# Nanobody edits against dihydropteroate synthase

Target, dihydropteroate synthase: MLDFARAGHFPVILMHGIAHELPEEEAHPSAAIANWLTSHIAQIGISPERIVIDPGIGFGTTRPQDAAILADLDPLLELGLPVLIGLSRKRVVRHLYPDADRDQASAVLAHAAWRNGAAILRLHELQPLQQILAQKN

Starting nanobody, numbered sequentially along the chain: EVQLVESGGGLVQAGESLRLSCAASGSISRYNRLGWYRQPPGKQREGVAAIINDDRLKYAESVKGRFAISKANAKNTVYLQMNSLRPEDTAVYYCKVTRNLEQYWGQGTQVTVSS

Predicted starting complex, target first:
């Protein structure tokens, strides 16, 4: 797979995940993930202009860490790469909004991630986000 | 490679305003992040304001409502309007542009706010 990606010209999503779990005591997860992504990009030999980064919400992170990542995307954004955030139906949504409809809460969090600088959102249900964007005008 | 030159710094009294300019030697529209940073005396450099992906603005909490970042793509220039200045805003101010793990810094401009 890596040799195929190196030879191609297509965009690549690089995600921090379970294979590189954060220590539970890590208090600055966005910075830790950004450091890992920077080192990994250097190793894989794919041109940065082809790379989209994904912090991997819910993969190798605790719910408090997921919340902390969403609250501070800056260390990821400082890399100057497009940031993808996938939130739909993840446990961090219930952690942050335990009493709300999960698809609506996912859309609220996705809109906030976009306002904070995310370039790409991955969702299961688009209608709640479309409603938020229409009202914002 | 782009070169960045800041200007507009100086000595002002608390409550006054300054406008900083960051002139780029090339197009600024290609960068994902355009930002202003500052280094107060004896402290680490800290973020002040940023334009992200051309349309998302971010500010440090300490400057919200007082500072405004903007740009003019036609002039390849990034601006920082600083209103209601306080002595704690005293710092060297730097602009930075970032794309694809590449970052470019200006040389900095001194802002000194006396009480």
């Amino acid at each position: 797979m890596l040799d195929f990606a190196r030879a191609g010209h297509f965009p690549v999503i690089l995600m921090h995940g379970i294979a590189h779990e954060l220590p539970e005591e890590e208090a600055h997860p966005s910075a830790a993930i950004a450091n890992w992504l920077t080192s990994h990009i250097a190793q894989i030999g794919i041109s940065p202009e082809r790379i989209v980064i994904d912090p991997g919400i819910g993969f190798g992170t605790t719910r408090p860490q997921d919340a902390a990542i969403l609250a501070d995307l800056d260390p990821l954004l400082e890399l100057g790469l497009p940031v993808l955030i996938g939130l739909s139906r993840k446990r961090v949504v219930r952690h942050l909004y335990p009493d709300a409809d999960r698809d609506q809460a996912s859309a609220v969090l996705a809109h906030a991630a976009w306002r904070n600088g995310a370039a790409i959102l991955r969702l299961h249900e688009l209608q709640p986000l479309q409603q938020i964007l229409a009202q914002k005008n | 490679e782009v070169q960045l030159v800041e200007s507009g710094g100086g000595l002002v009294q608390a409550g006054e305003s300054l406008r900083l300019s960051c002139a780029a030697s090339g197009s600024i529209s290609r960068y994902n992040r355009l930002g202003w940073y500052r280094q107060p005396p004896g402290k680490q450099r800290e973020g002040v304001a940023a334009i992200i992906n051309d349309d998302r603005l971010k500010y440090a909490e300490s400057v919200k409502g007082r500072f405004a970042i903007s740009k003019a793509n036609a002039k390849n220039t990034v601006y920082l309007q600083m209103n209601s200045l306080r002595p704690e805003d005293t710092a060297v101010y730097y602009c930075k542009v970032t794309r694809n793990l590449e970052q470019y810094w200006g040389q900095g401009t001194q802002v000194t706010v006396s009480s």

None of these binders has been made or tested, so all structures and binding effects are computed predictions.

## L to F at position 101

The starting nanobody is the first working design. Its L101, in CDR3, nestles against target I41, P48, L79 and L81 and shares a backbone hydrogen bond with L79. With F here, the variant is predicted to bind far worse. No reliable bound arrangement emerges, so it is only an inference that the ring is too bulky.

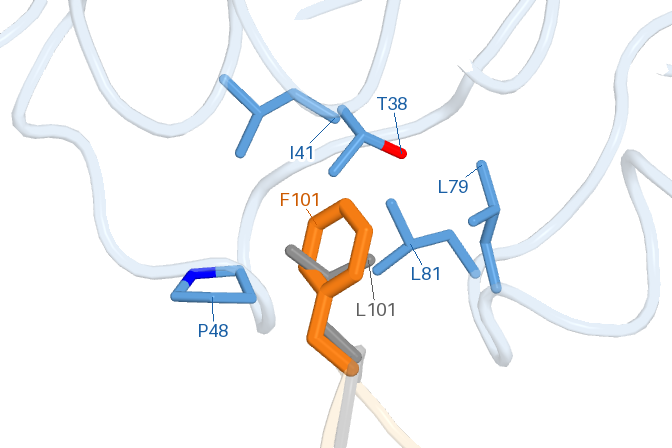
L to F at position 101, with the old side chain gray, the new one orange, and target T38, I41, P48, L79 and L81 blue. The close-ups each come from a single predicted structure, whose polar contacts are dashed; the discussion ignores those that don't recur across predictions.

## L to G at position 101

This edit removes the side chain that meets target I41, P48, L79 and L81. Predicted binding is worse, and the variant's placement is uncertain. Glycine probably leaves the hydrophobic patch uncovered and loosens the loop.

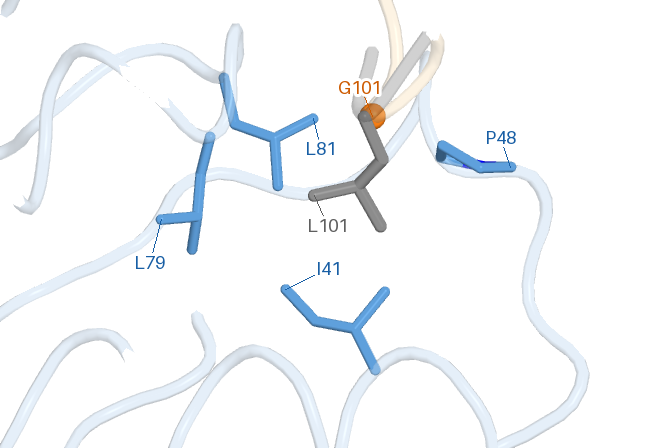
L to G at position 101, beside target I41, P48, L79 and L81.

## L to I at position 101

Isoleucine offers the same hydrophobic patch a side chain of leucine's size, branched closer to the backbone. The variant is predicted to bind worse. Its contacts cannot be assigned with confidence, but the result suggests that shape matters as well as hydrophobicity.

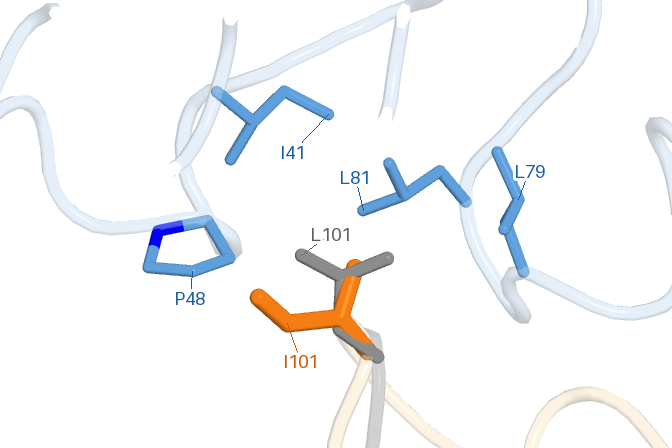
L to I at position 101, among target I41, P48, L79 and L81.

## K to H at position 58

Binder K58, in CDR2, forms a salt bridge with target D74. With H in its place, the variant is predicted to bind about as well, and the working design keeps K. The shorter, mostly neutral histidine only grazes D74, so this salt bridge may contribute little.

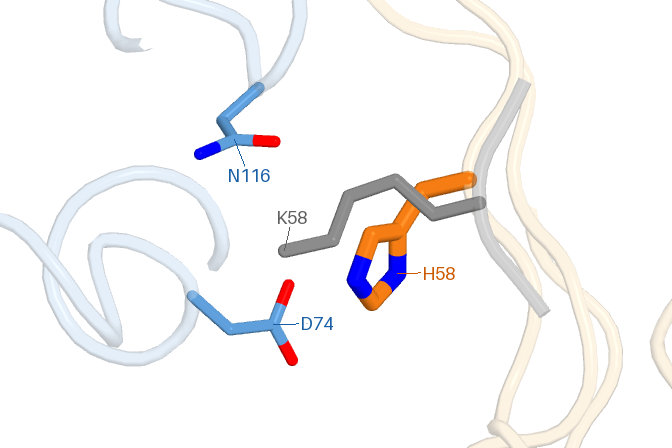
K to H at position 58, near target D74 and N116.

## L to Y at position 101

Tyrosine replaces the leucine lying against target I41, P48, L79 and L81. The prediction is for far worse binding, with no dependable docking position. A large ring with a polar hydroxyl may be hard to bury in this nonpolar site.

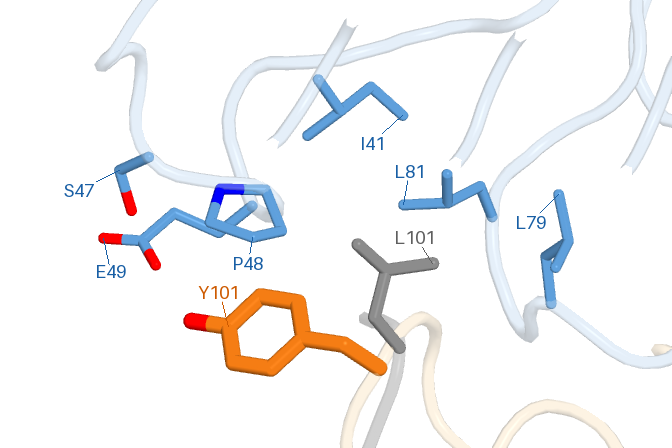
L to Y at position 101, overlaid on the earlier design's pose, with target I41, S47, P48, E49, L79 and L81.

## R to Y at position 56

In CDR2, binder R56 hydrogen-bonds to the backbone of target W114 and A118 and rests against W114, R115 and G117. The Y variant is predicted to bind far worse. Its binding geometry is unresolved, but tyrosine plausibly lacks the flexible reach and multiple hydrogen-bond donors that suit arginine to this stretch.

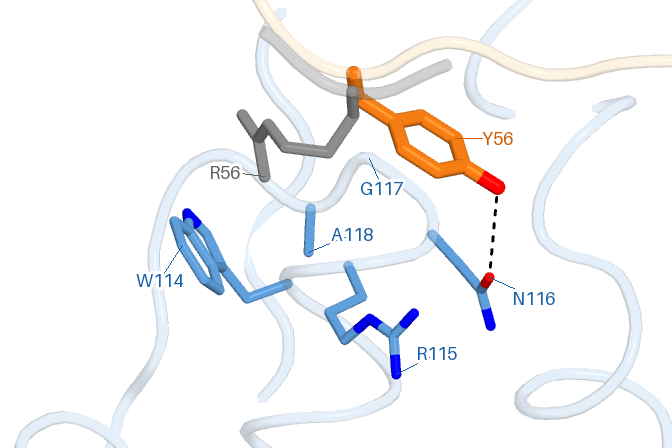
R to Y at position 56, with target W114, R115, N116, G117 and A118.

## R to Y at position 33

Binder R33, in CDR1, makes salt bridges with target D74 and E78 and leans on E78. With Y here, the variant is predicted to bind better and becomes the working design.

Y33 gives up the salt bridges and lies against target L77 and E78. Elsewhere, binder K58 gains a hydrogen bond to the backbone of target N116, while binder T98 gains one to the backbone of target E78 and a contact with L79. The ring probably covers nonpolar surface and lets the nanobody sit more snugly, outweighing the lost charge pairing.

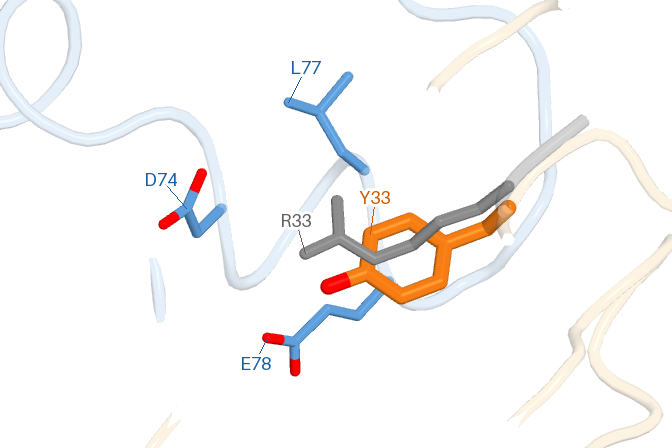
R to Y at position 33, beside target D74, L77 and E78.

## L to Y at position 101

With Y33 in place, binder L101 still touches target I41, P48, L79 and L81. Changing it to Y again gives a variant predicted to bind far worse. No trustworthy arrangement is found, which suggests that the CDR1 edit has not made this site more tolerant of a ring.

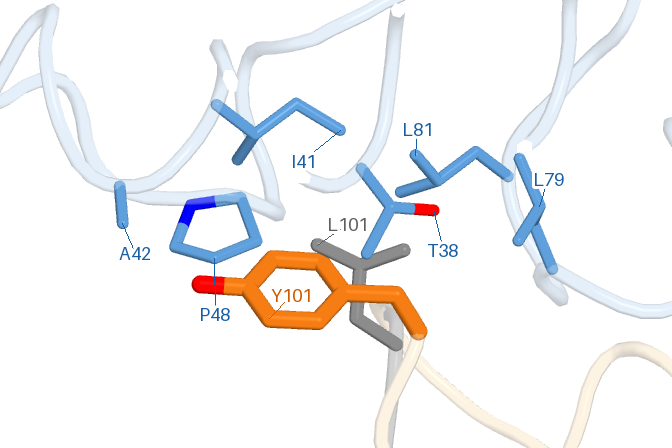
L to Y at position 101, with target T38, I41, A42, P48, L79 and L81.

## E to Q at position 102

Binder E102, in CDR3, has no lasting contact with the target, and Q removes its negative charge. Predicted binding is essentially unchanged, so E stays. Q102 makes no consistent contact either, which likely explains the indifference.

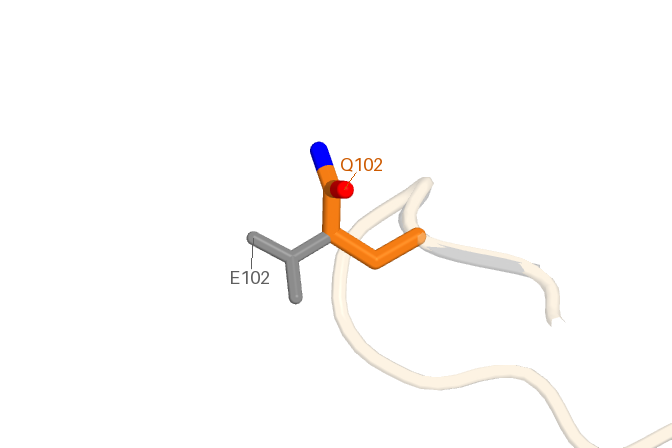
E to Q at position 102, with no target residue near enough to draw.

## R to Y at position 56

This edit, now made alongside Y33, replaces the arginine that hydrogen-bonds to the backbone of target W114 and A118. The variant is predicted to bind far worse.

Y56 bonds instead to the backbone of target R115 and N116 and touches both, along with G117. Binder K58 loses its hydrogen bond and packing with target N116 and settles against D74. The new bonds appear to be a poor substitute for the network around arginine.

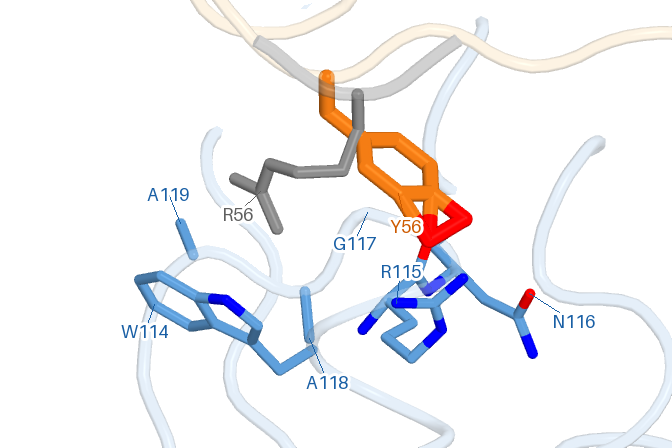
R to Y at position 56, with target W114 through A119.

## I to P at position 52

In CDR2, binder I52 contacts target L77 and G117. Proline here is predicted to make binding worse.

P52 retains only L77. Binder Y31 picks up target P82 and A119, and binder N53 rests on target G117. However, binder N32 leaves target G80, and hydrogen bonds vanish from binder Y37 to target E78 and from binder R56 to the backbone of target W114. Such scattered changes suggest that proline's constrained backbone shifts how the nanobody sits.

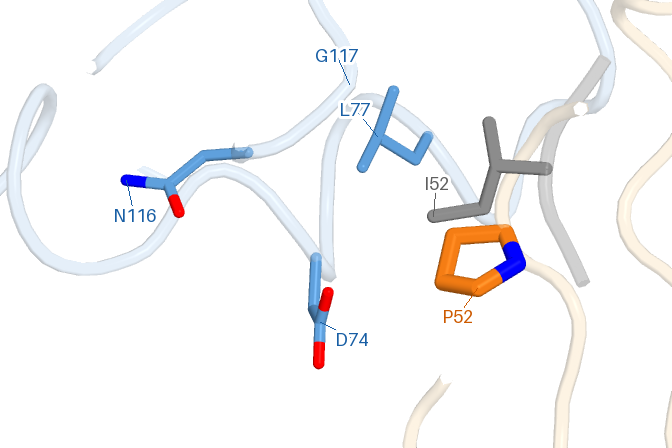
I to P at position 52, near target D74, L77, N116 and G117.

## L to K at position 101

Lysine brings a flexible, charged side chain to where leucine meets target I41, P48, L79 and L81. This variant is predicted to bind far worse and cannot be placed reliably. The cost of burying a charge among hydrophobic residues is a likely cause.

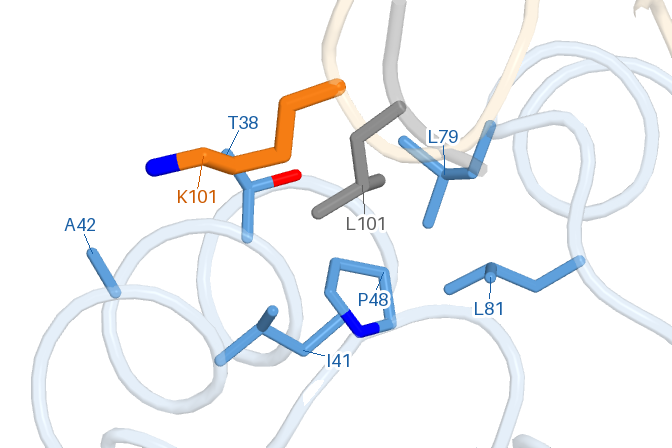
L to K at position 101, with target T38, I41, A42, P48, L79 and L81.

## I to V at position 52

Valine trims one carbon from the isoleucine touching target L77 and G117. The variant is predicted to bind better, and V52 joins Y33 in the working design.

V52 keeps both contacts, and binder K58 now also reaches target L77. The smaller side chain may make room for that lysine while preserving the branching and backbone hydrogen-bond donor that proline lacks.

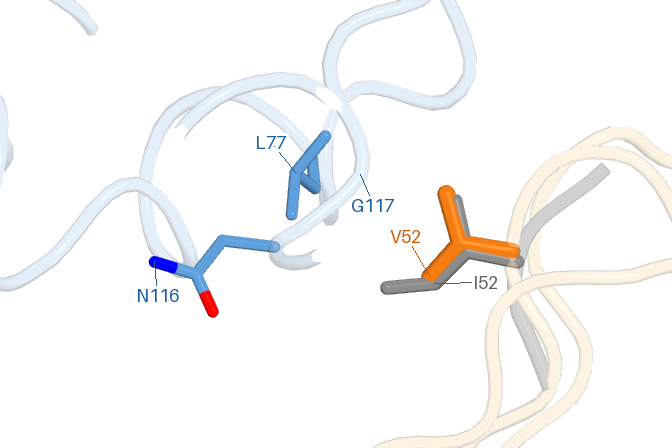
I to V at position 52, beside target L77, N116 and G117.

## N to T at position 32

Binder N32, in CDR1, sits against target G80. The T variant is predicted to bind about equally well, and N is retained. T32 trades the packing for a hydrogen bond to the backbone of G80, apparently an even exchange.

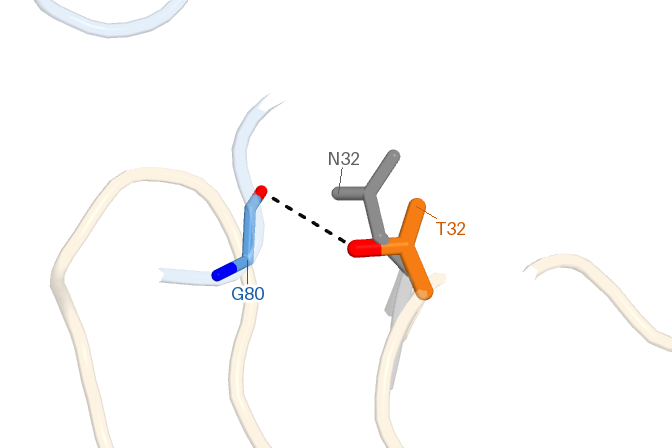
N to T at position 32, next to target G80.

## Y to A at position 33

Alanine removes the ring that covers target L77 and E78. Far worse binding is predicted. A33 has no stable contact, and binder T98 loses both its hydrogen bond to the backbone of target E78 and its contact with L79. The ring therefore seems to support CDR3 as well as making contacts itself.

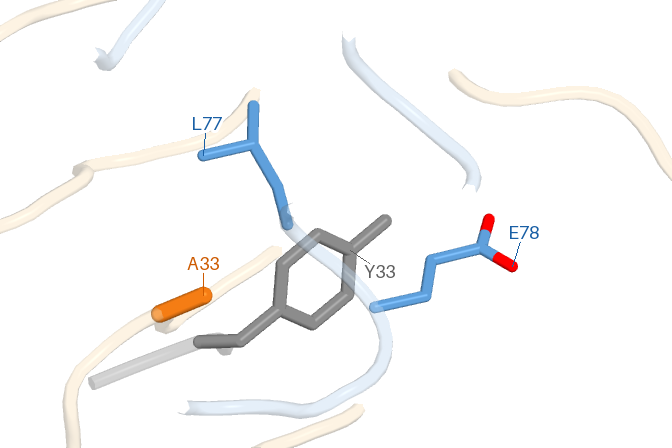
Y to A at position 33, with target L77 and E78.

## Y to R at position 33

The original arginine replaces the tyrosine lying on target L77 and E78, this time with V52 present. The variant is predicted to bind far worse, so Y33 stays.

R33 touches and forms a salt bridge with target E78 but misses L77, and binder T98 loses the same interactions as with alanine. Charge pairing apparently cannot replace the ring's fit.

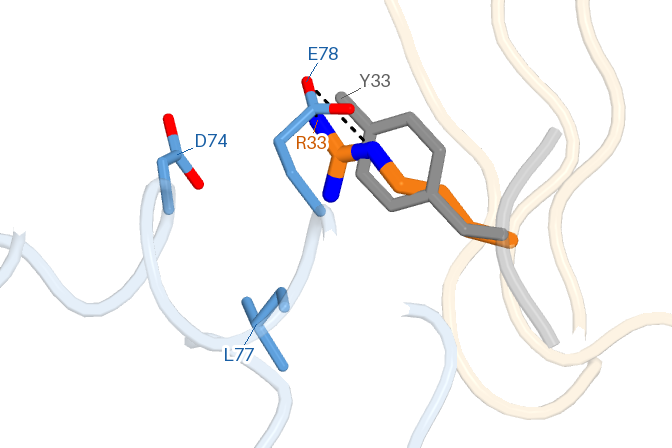
Y to R at position 33, near target D74, L77 and E78.

## The resulting design and what the target wants

The best design carries two edits, R to Y at position 33 and I to V at position 52. It is predicted to bind far better than the start, with moderate confidence in the modelled interface.

Final sequence: EVQLVESGGGLVQAGESLRLSCAASGSISRYNYLGWYRQPPGKQREGVAAIVNDDRLKYAESVKGRFAISKANAKNTVYLQMNSLRPEDTAVYYCKVTRNLEQYWGQGTQVTVSS

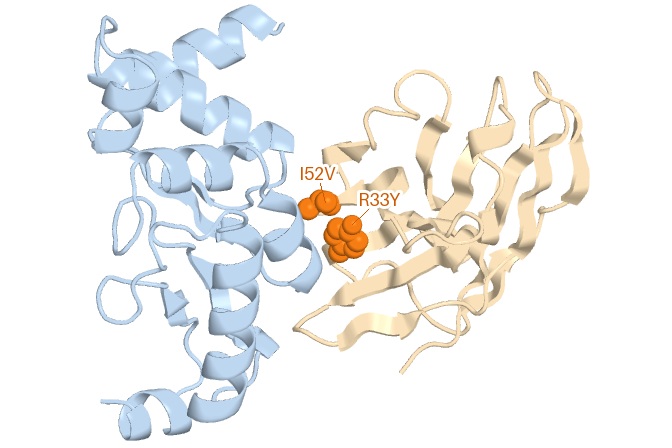
The whole final complex, with the target pale blue, the binder pale orange and the edited side chains Y33 and V52 as orange spheres.

The predictions favor closely fitted nonpolar contacts combined with hydrogen bonds to the target's backbone. At binder position 101 they favor leucine against target I41, P48, L79 and L81. Glycine and isoleucine fare worse there, and the aromatic rings and lysine far worse. At position 56 they strongly prefer arginine to tyrosine for reaching the backbone of target W114 and A118.

Around target L77, they favor tyrosine at binder position 33 and the small, branched valine at 52. They argue against alanine at 33, arginine there despite the nearby acidic residues, and proline at 52.

Binder positions 32, 58 and 102 each tolerate the one edit tried. Binder Y37, N53, T98 and N100 also meet the target in the model, but no variant tests which side chains they need.